User: The target is a DUF3846 domain-containing protein from unclassified Caudoviricetes: MKGVVVTTNHEVRVEDFSDPLYKTVGSAVGGYIEHVHPMRLARPLCMIVNEEGRLLDLPLNHIGSFFYGTDQHGEPIVGNIVVMKDGYRNGEPDIVGLDDSEVERVKYTISTLMSMMNLQPKGDNT

The starting design is a 78-residue minibinder: EEEEEEEEEDEDMRELLRKFRKMDKMLDDFVDLSEKDELPHLPPSLRVALGNLYLMMSEDARRARRARRRRRRRRRRR

The two are predicted to dock like this:
Amino acid sequence: MKGVVVTTNHEVRVEDFSDPLYKTVGSAVGGYIEHVHPMRLARPLCMIVNEEGRLLDLPLNHIGSFFYGTDQHGEPIVGNIVVMKDGYRNGEPDIVGLDDSEVERVKYTISTLMSMMNLQPKGDNT
Amino acid sequence: EEEEEEEEEDEDMRELLRKFRKMDKMLDDFVDLSEKDELPHLPPSLRVALGNLYLMMSEDARRARRARRRRRRRRRRR
């Protein structure tokens, strides 16, 4: 299942997550996962964050905080985030992967947001 | 209590909110051009980017933006 990872180093990557998601997506966010429906992501998109991010003193995620609406609803999002989709698995509501067109649209929009916020990837990019 | 740590977090938060205000202004300008049928006046890449961002926003976020714009119009006297 595909998701778009946005790191606190302002990197955007596509990752293919195998089941169980609590383990594979958990590795991407660095711990226990929390499923979030932020005010600035239209359904069926959803966001997955580290449930214990503040306890772990994780750095600020600018993109996640924008999607969440920190300017209107309080605390910022910290740590890496993953954008995926709400759907159905075995007839029940669950987190599902993005298709190729959804992946490209999400990546493009996030990269554009980063550019508008003057965020540059840190480390070995460039 | 822990004033020095609050000041550092407040600075990071102020920078974040400053970036969000810039994004709101760019979206307002985009909507204004759209209402006037003047979107082709934007550079093509910026037009596509702002359009995707606007569509990616939830209906509740778009409704709140429209409400703020109505309040601004009502404050102008005619």

What is the site like?

Expert: It combines hydrophobic target residues, including Leu41, Leu45, Phe66, Phe67, Leu113 and Met116, with charged ones such as Arg40, Asp71 and Arg105. All structures and binding outcomes here are predictions, with no measurements behind them.

User: Each round edits the best binder so far, the reference. What does F20Y/L55F/M56Q do to the start?

Expert: The start has no reliable placement on the target, so its contacts are unknown. Predicted binding is reduced. The variant cannot be placed either, leaving no structural explanation.

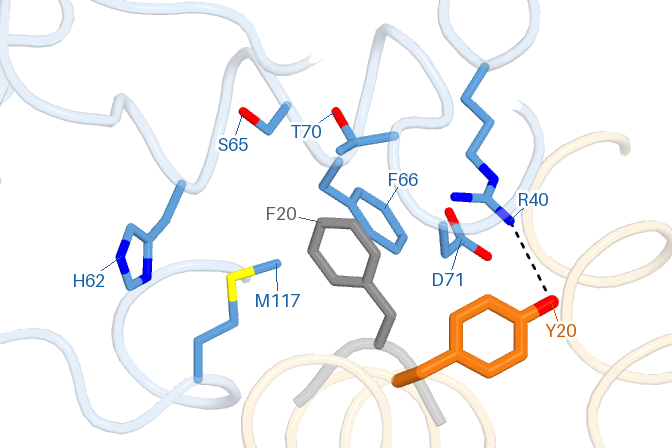
F20Y, with the old side chain gray, the new one orange and target residues, including Phe66 and Asp71, blue. The close-ups each come from a single predicted structure, whose polar contacts are dashed; the description keeps to bonds found in a majority of the models.

User: What about M23Y/M56Y/A61M?

Expert: This is a poorer predicted binder than the start, again without a dependable pose to interpret.

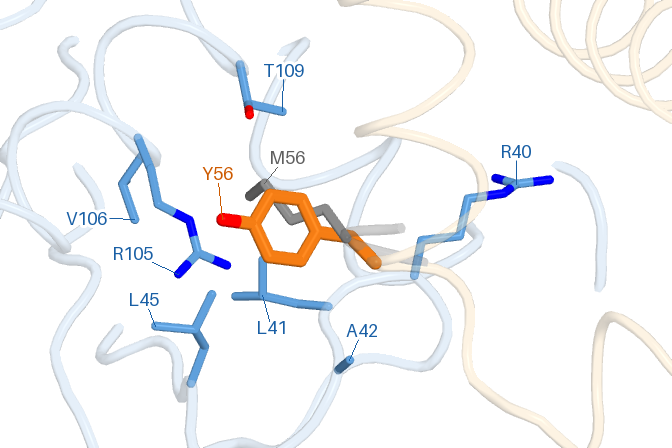
M56Y with target Leu41, Leu45 and Val106.

User: And M13D/L55I/R68L, one edit in each helix?

Expert: Predicted binding is reduced, and the binder's position remains uncertain.

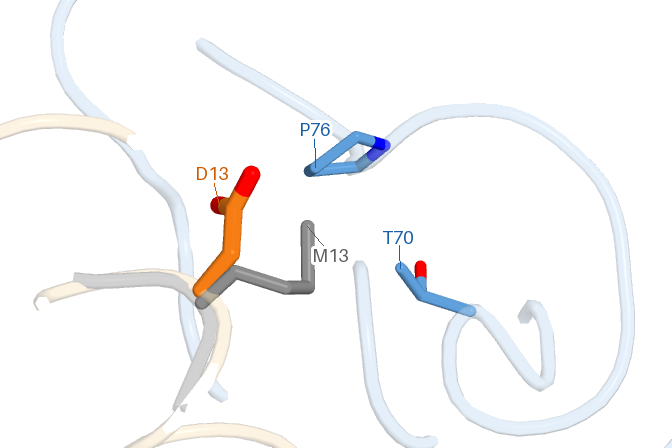
M13D with target Thr70 and Pro76.

User: How does L17F/F20Y/K22R, all in helix 1, fare?

Expert: It is a poorer predicted binder, with no trustworthy contacts to say why. The start remains the reference.

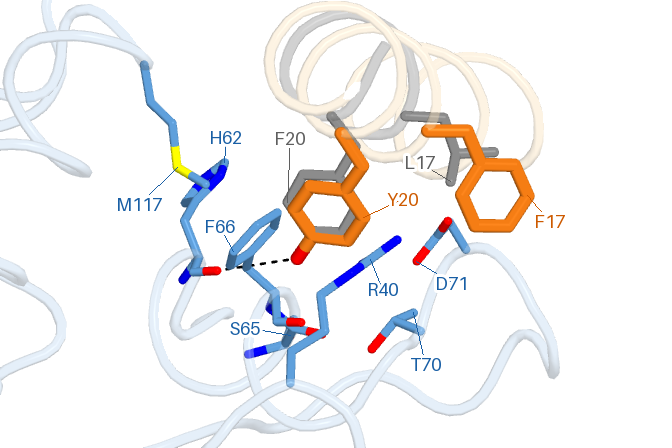
L17F/F20Y with target Phe66, Thr70 and Asp71.

User: What happens with F20L/M56F/R65V?

Expert: Predicted binding is greatly improved, and this becomes the reference, now with a defined pose. Binder Leu20 in helix 1 rests against target Ser65, Phe66, Thr70, Asp71 and Met117. Binder Phe56 in helix 2 nestles among target Leu41, Leu45, Phe67, Val106 and Thr109, and makes a backbone hydrogen bond with Ala42. Binder Val65 has no lasting contact. Hydrophobic burial at 20 and 56 probably explains the gain, though no edit is tested alone.

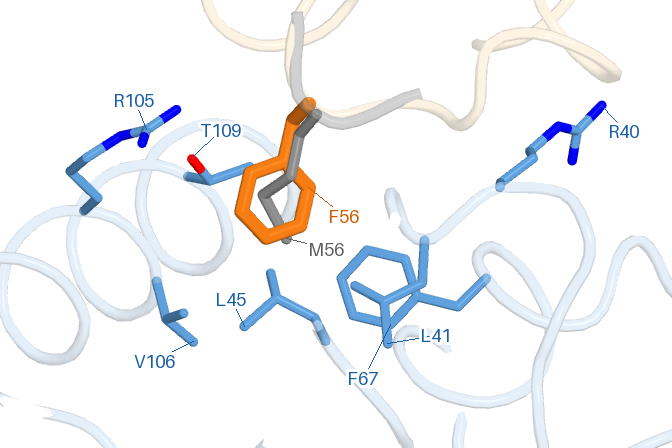
M56F with target Leu41, Leu45 and Phe67.

User: How about L16M/L53I/D60N?

Expert: Binder Leu16 lies against target Leu60, His62 and Ser65, and binder Leu53 against Phe66 and Leu113, while Asp60 is off the interface. The variant is a better predicted binder and is carried forward. Met16 keeps the same partners, Ile53 meets target Thr112 and Leu113, and Asn60 stays free. Binder Leu20 loses target Thr70. The reshaped hydrophobic side chains may fit more closely.

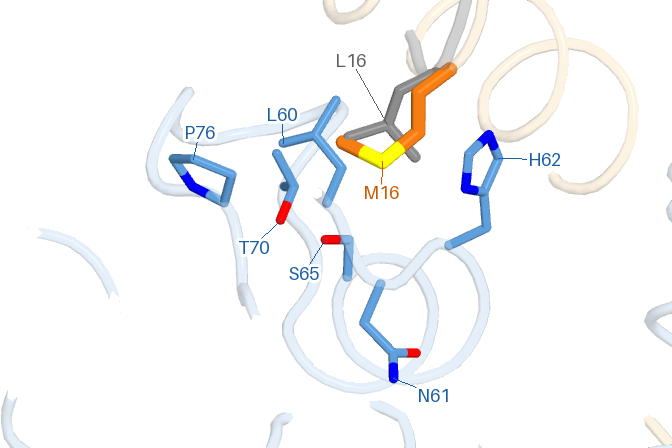
L16M with target Leu60, His62 and Ser65.

User: And L17Q/D24S/L27I?

Expert: In binder helix 1, Leu17 contacts target Thr70 and Asp71, Asp24 forms a salt bridge with target Arg40 near the like-charged Asp71, and Leu27 grazes target Phe66. Predicted binding is essentially unchanged, so the reference stays. Gln17 hydrogen-bonds to the backbone of Thr70 and Asp71, and Ile27 leans on Phe66, but Ser24 gives up the salt bridge. Gains and losses may cancel.

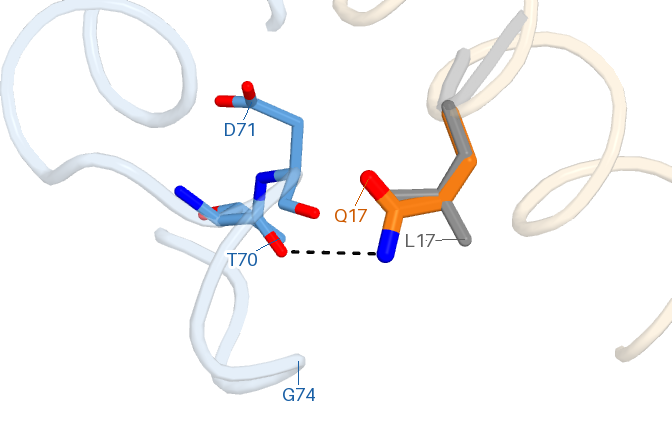
L17Q with target Thr70, Asp71 and Gly74.

User: What comes of M13R/D24Q/L55N/M57L?

Expert: Binder Met13 touches target Pro76, binder Asp24 and Met57 both meet target Arg40, and binder Leu55 brushes Ala42 and Arg105. Predicted binding is improved, and all four edits are kept. Arg13 hydrogen-bonds to the backbone of target Gly74, Leu57 still lies against Arg40, and Asn55 has no stable partner. Gln24 hydrogen-bonds to Arg40, plausibly keeping that link without repelling target Asp71. Binder Ser58 also gains a backbone bond with Arg40 as Phe56 loses its own with Ala42, so credit is hard to assign.

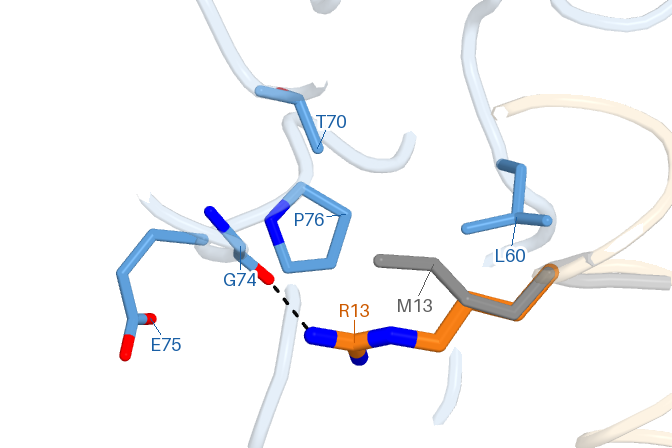
M13R with target Gly74 and Pro76.

User: What does E4Y/G51R/A64N do?

Expert: None of these binder positions steadily touches the target. Predicted binding is about unchanged, and the edits are dropped. The new side chains find no partners either, although binder Ser58 loses its backbone bond with target Arg40.

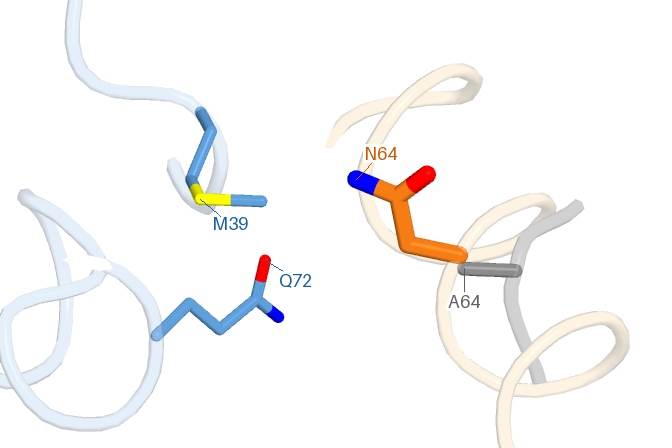
A64N with target Met39 and Gln72.

User: And L27E/I53N/S58Y?

Expert: Binder Leu27 skims target Phe66, and Ile53 covers target Thr112, Leu113 and Met116. In the binder's loop, Ser58 hydrogen-bonds to the backbone of target Met39 and Arg40. Predicted binding is sharply reduced, and no reliable pose remains. A polar group on the hydrophobic patch or a bulky ring in the loop could each be responsible.

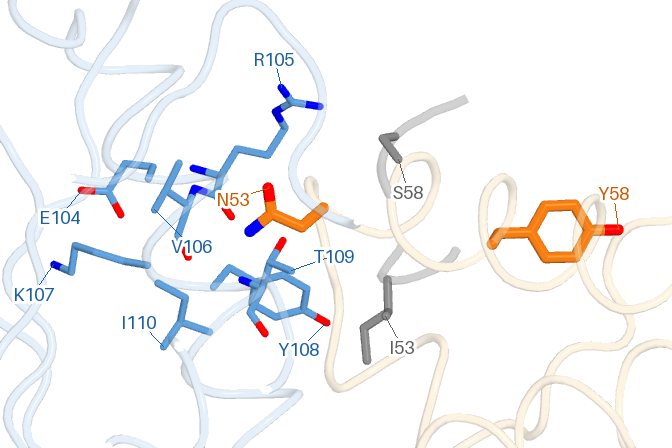
I53N/S58Y laid onto the reference pose, with target Arg105, Tyr108 and Thr109.

User: How does L20F/M23Q/V48N fare?

Expert: Binder Leu20 contacts target Ser65, Phe66 and Asp71, and binder Met23 lies across Phe66, Leu113, Met116 and Met117. Val48 is off the interface. This is a far poorer predicted binder that cannot be placed with confidence. Phenylalanine may crowd position 20, and glutamine may suit the oily surroundings of 23 badly.

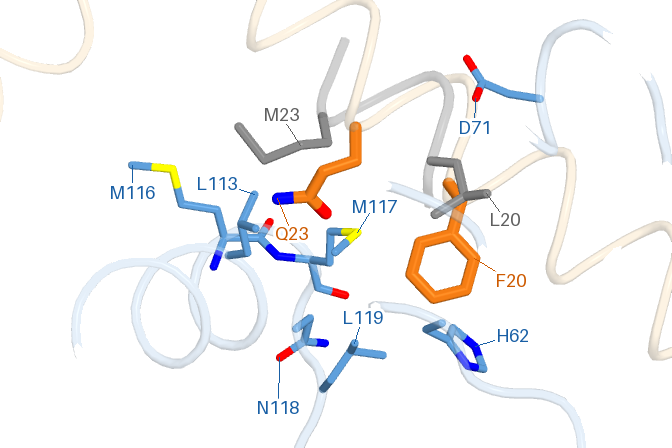
L20F/M23Q laid onto the reference pose, with target Asp71, Leu113 and Met117.

User: What about V48P/I53V/F56Y?

Expert: Binder Val48 is free, Ile53 sits on the patch around target Leu113, and Phe56 fills the pocket lined by target Leu41, Leu45 and Phe67. Predicted binding is greatly reduced. Tyr56 hydrogen-bonds to target Arg105 and, through its backbone, Ala42, but loses Leu41 and Phe67. Val53 loses target Met116. The hydroxyl probably keeps the ring from settling deeply, and proline may also disturb helix 2.

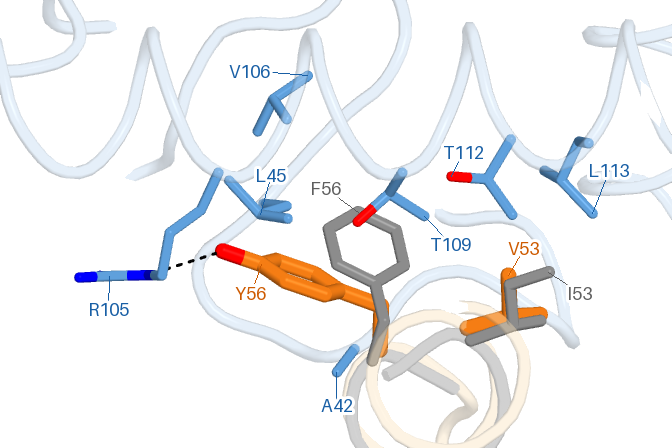
I53V/F56Y with target Leu45, Arg105 and Leu113.

User: And D12N/K19Q/R21Y/A61M?

Expert: Binder Lys19 hydrogen-bonds to the backbone of target Met117 and Asn118. Binder Asp12 and Arg21 only graze target Leu60 and Asp71, respectively, and Ala61 rests on target Arg40. The result is a much poorer predicted binder with no settled pose. Losing lysine's hold on the end of a target helix may matter, as may extra bulk at 61.

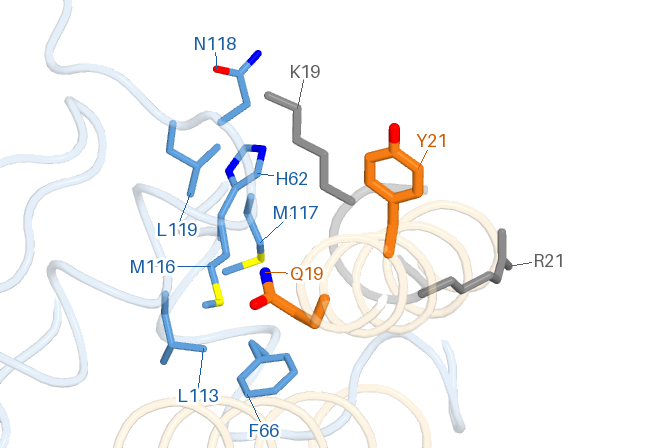
K19Q/R21Y laid onto the reference pose, with target Met117, Asn118 and Leu119.

User: What happens with R21D/L27M/F56H?

Expert: Binder Arg21 and Leu27 touch the target only lightly, whereas Phe56 occupies the pocket. Predicted binding is strongly reduced. Asp21 and Met27 make no lasting contact. His56 hydrogen-bonds to target Thr109 but loses Leu41, Leu45, Phe67 and Val106, suggesting that a polar ring cannot replace the hydrophobic packing.

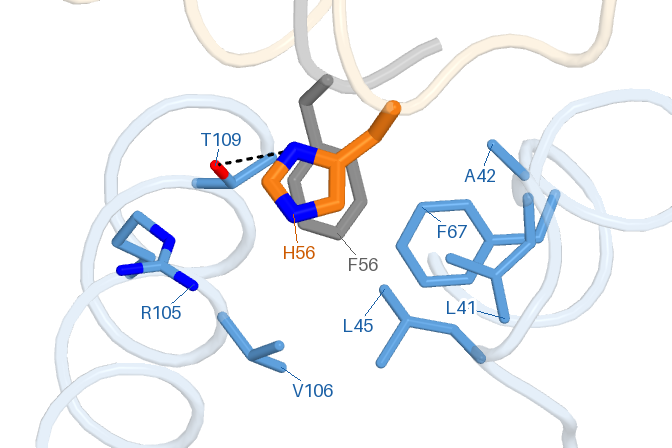
F56H with target Leu41, Phe67 and Thr109.

User: How about V48Y/F56L/L57A?

Expert: Binder Val48 has no partner, Phe56 is in the pocket, and Leu57 lies against target Arg40. This is a poorer predicted binder. Tyr48 stays free and Ala57 still reaches Arg40, but binder Ser58 loses its hydrogen bonds. Leu56 keeps target Leu41, Leu45, Phe67 and Thr109 while missing Arg105 and Val106, so it seems chemically suitable but too small.

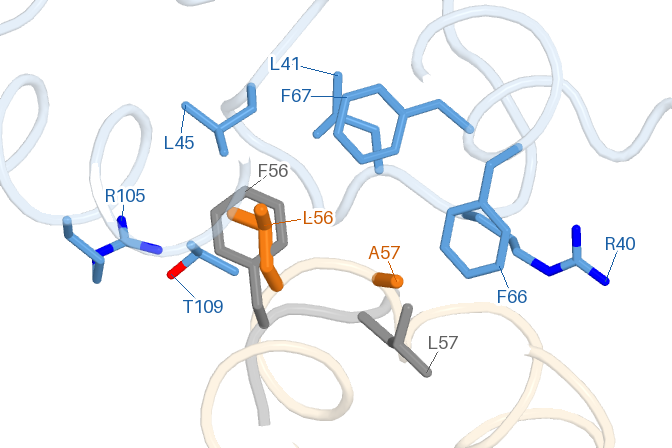
F56L/L57A with target Arg40, Leu41 and Phe67.

User: What does D28E/G51R/R72K do?

Expert: All three binder residues lack steady target contacts. Predicted binding is improved, making this the reference. The replacements are also off the interface, so contacts do not explain the gain. Replacing glycine might stabilize helix 2, but G51R also appears in an earlier round that brings no improvement.

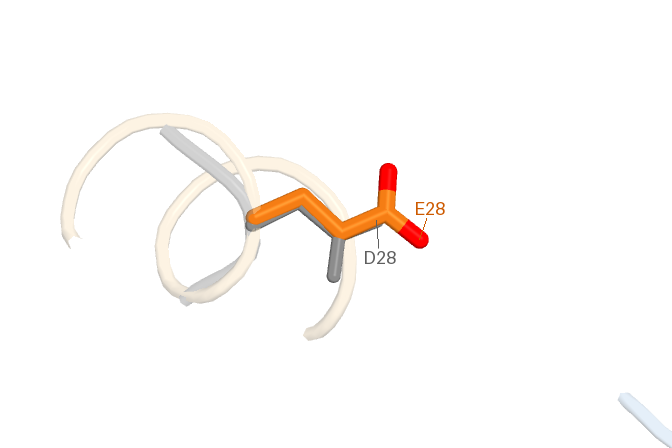
D28E, with no target residue near enough to draw.

User: And D12N/L46M/F56Y?

Expert: Binder Asp12 and Leu46 brush target Leu60 and Met116, respectively, and Phe56 holds the pocket. Predicted binding is greatly reduced. Asn12 and Met46 keep those light contacts, while Tyr56 again loses target Leu41 and Phe67, and binder Ser58 loses its hold on Arg40. The repeat strengthens the case against a hydroxyl here.

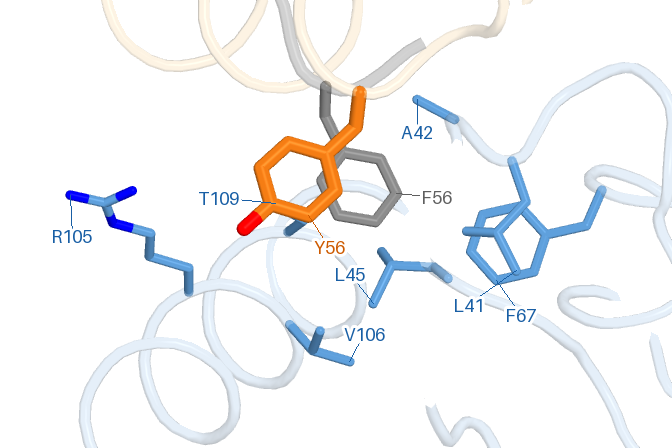
F56Y with target Leu41, Leu45 and Phe67.

User: What comes of D12K/P40E/N60D?

Expert: Of these binder residues, only Asp12 reaches the target, just touching Leu60. Predicted binding is effectively unchanged, and the reference stands. Lys12 grazes the same residue and the other two stay clear, suggesting that these peripheral positions tolerate changes in charge.

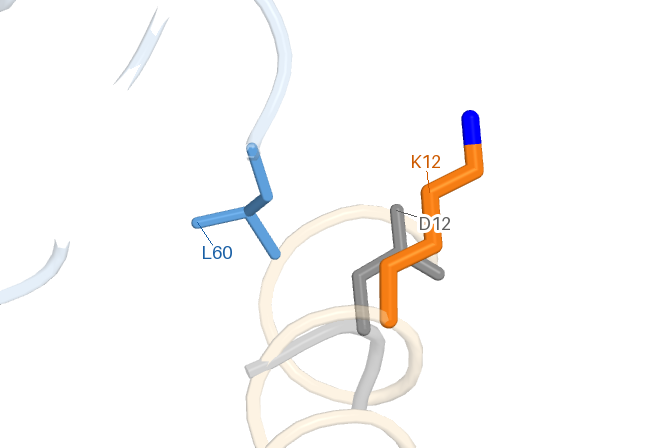
D12K with target Leu60.

User: How does R13E/K19Q/L20K/F56A fare?

Expert: Binder Arg13 now only skims target Leu60, while Lys19 bonds to the target backbone, Leu20 sits on target Phe66, and Phe56 fills the pocket. The variant is a far poorer predicted binder, with no dependable pose. Emptying the pocket, adding charge at 20 and removing Lys19 probably undo several anchors together.

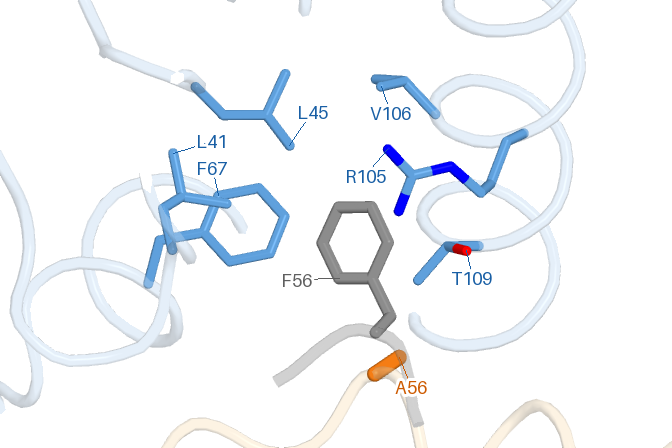
F56A laid onto the reference pose, with target Leu41, Leu45 and Phe67.

User: Which design is best overall?

Expert: The reference carrying F20L/M56F/R65V, L16M/L53I/D60N, M13R/D24Q/L55N/M57L and D28E/G51R/R72K is a far better predicted binder than the start, with a confidently modelled interface.

Its sequence is: EEEEEEEEEDEDRREMLRKLRKMQKMLEDFVDLSEKDELPHLPPSLRVALRNIYNFLSENARRAVRARRRRKRRRRRR

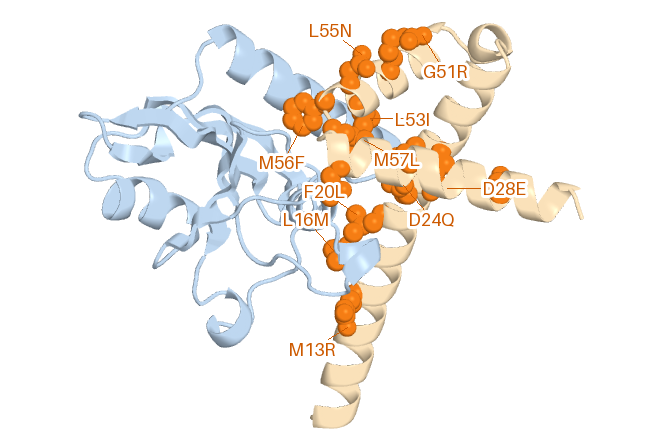
The final complex, with the target pale blue, the binder pale orange and side chains that differ from the start as orange spheres.

User: What does this target want from a binder?

Expert: The predictions favor a hydrophobic center with polar contacts around it, though every round combines edits, so individual roles are inferred. Phenylalanine looks best at binder position 56, reaching target Leu41, Leu45, Phe67 and Val106. Nonaromatic hydrophobic side chains, as in binder Leu20, Met23 and Ile53, cover the patch around target Phe66 and Leu113, and binder Met16 extends the interface to Leu60 and His62.

At the edges, the models favor binder Lys19 bonding to the backbone of target Met117 and Asn118, with neutral Gln24 and small Ser58 engaging target Arg40. They disfavor tyrosine, histidine or smaller side chains at 56, even when new hydrogen bonds form. More tentatively, they argue against polar residues at 20, 23 and 53, aromatic rings at 20, and added bulk at 58 and 61.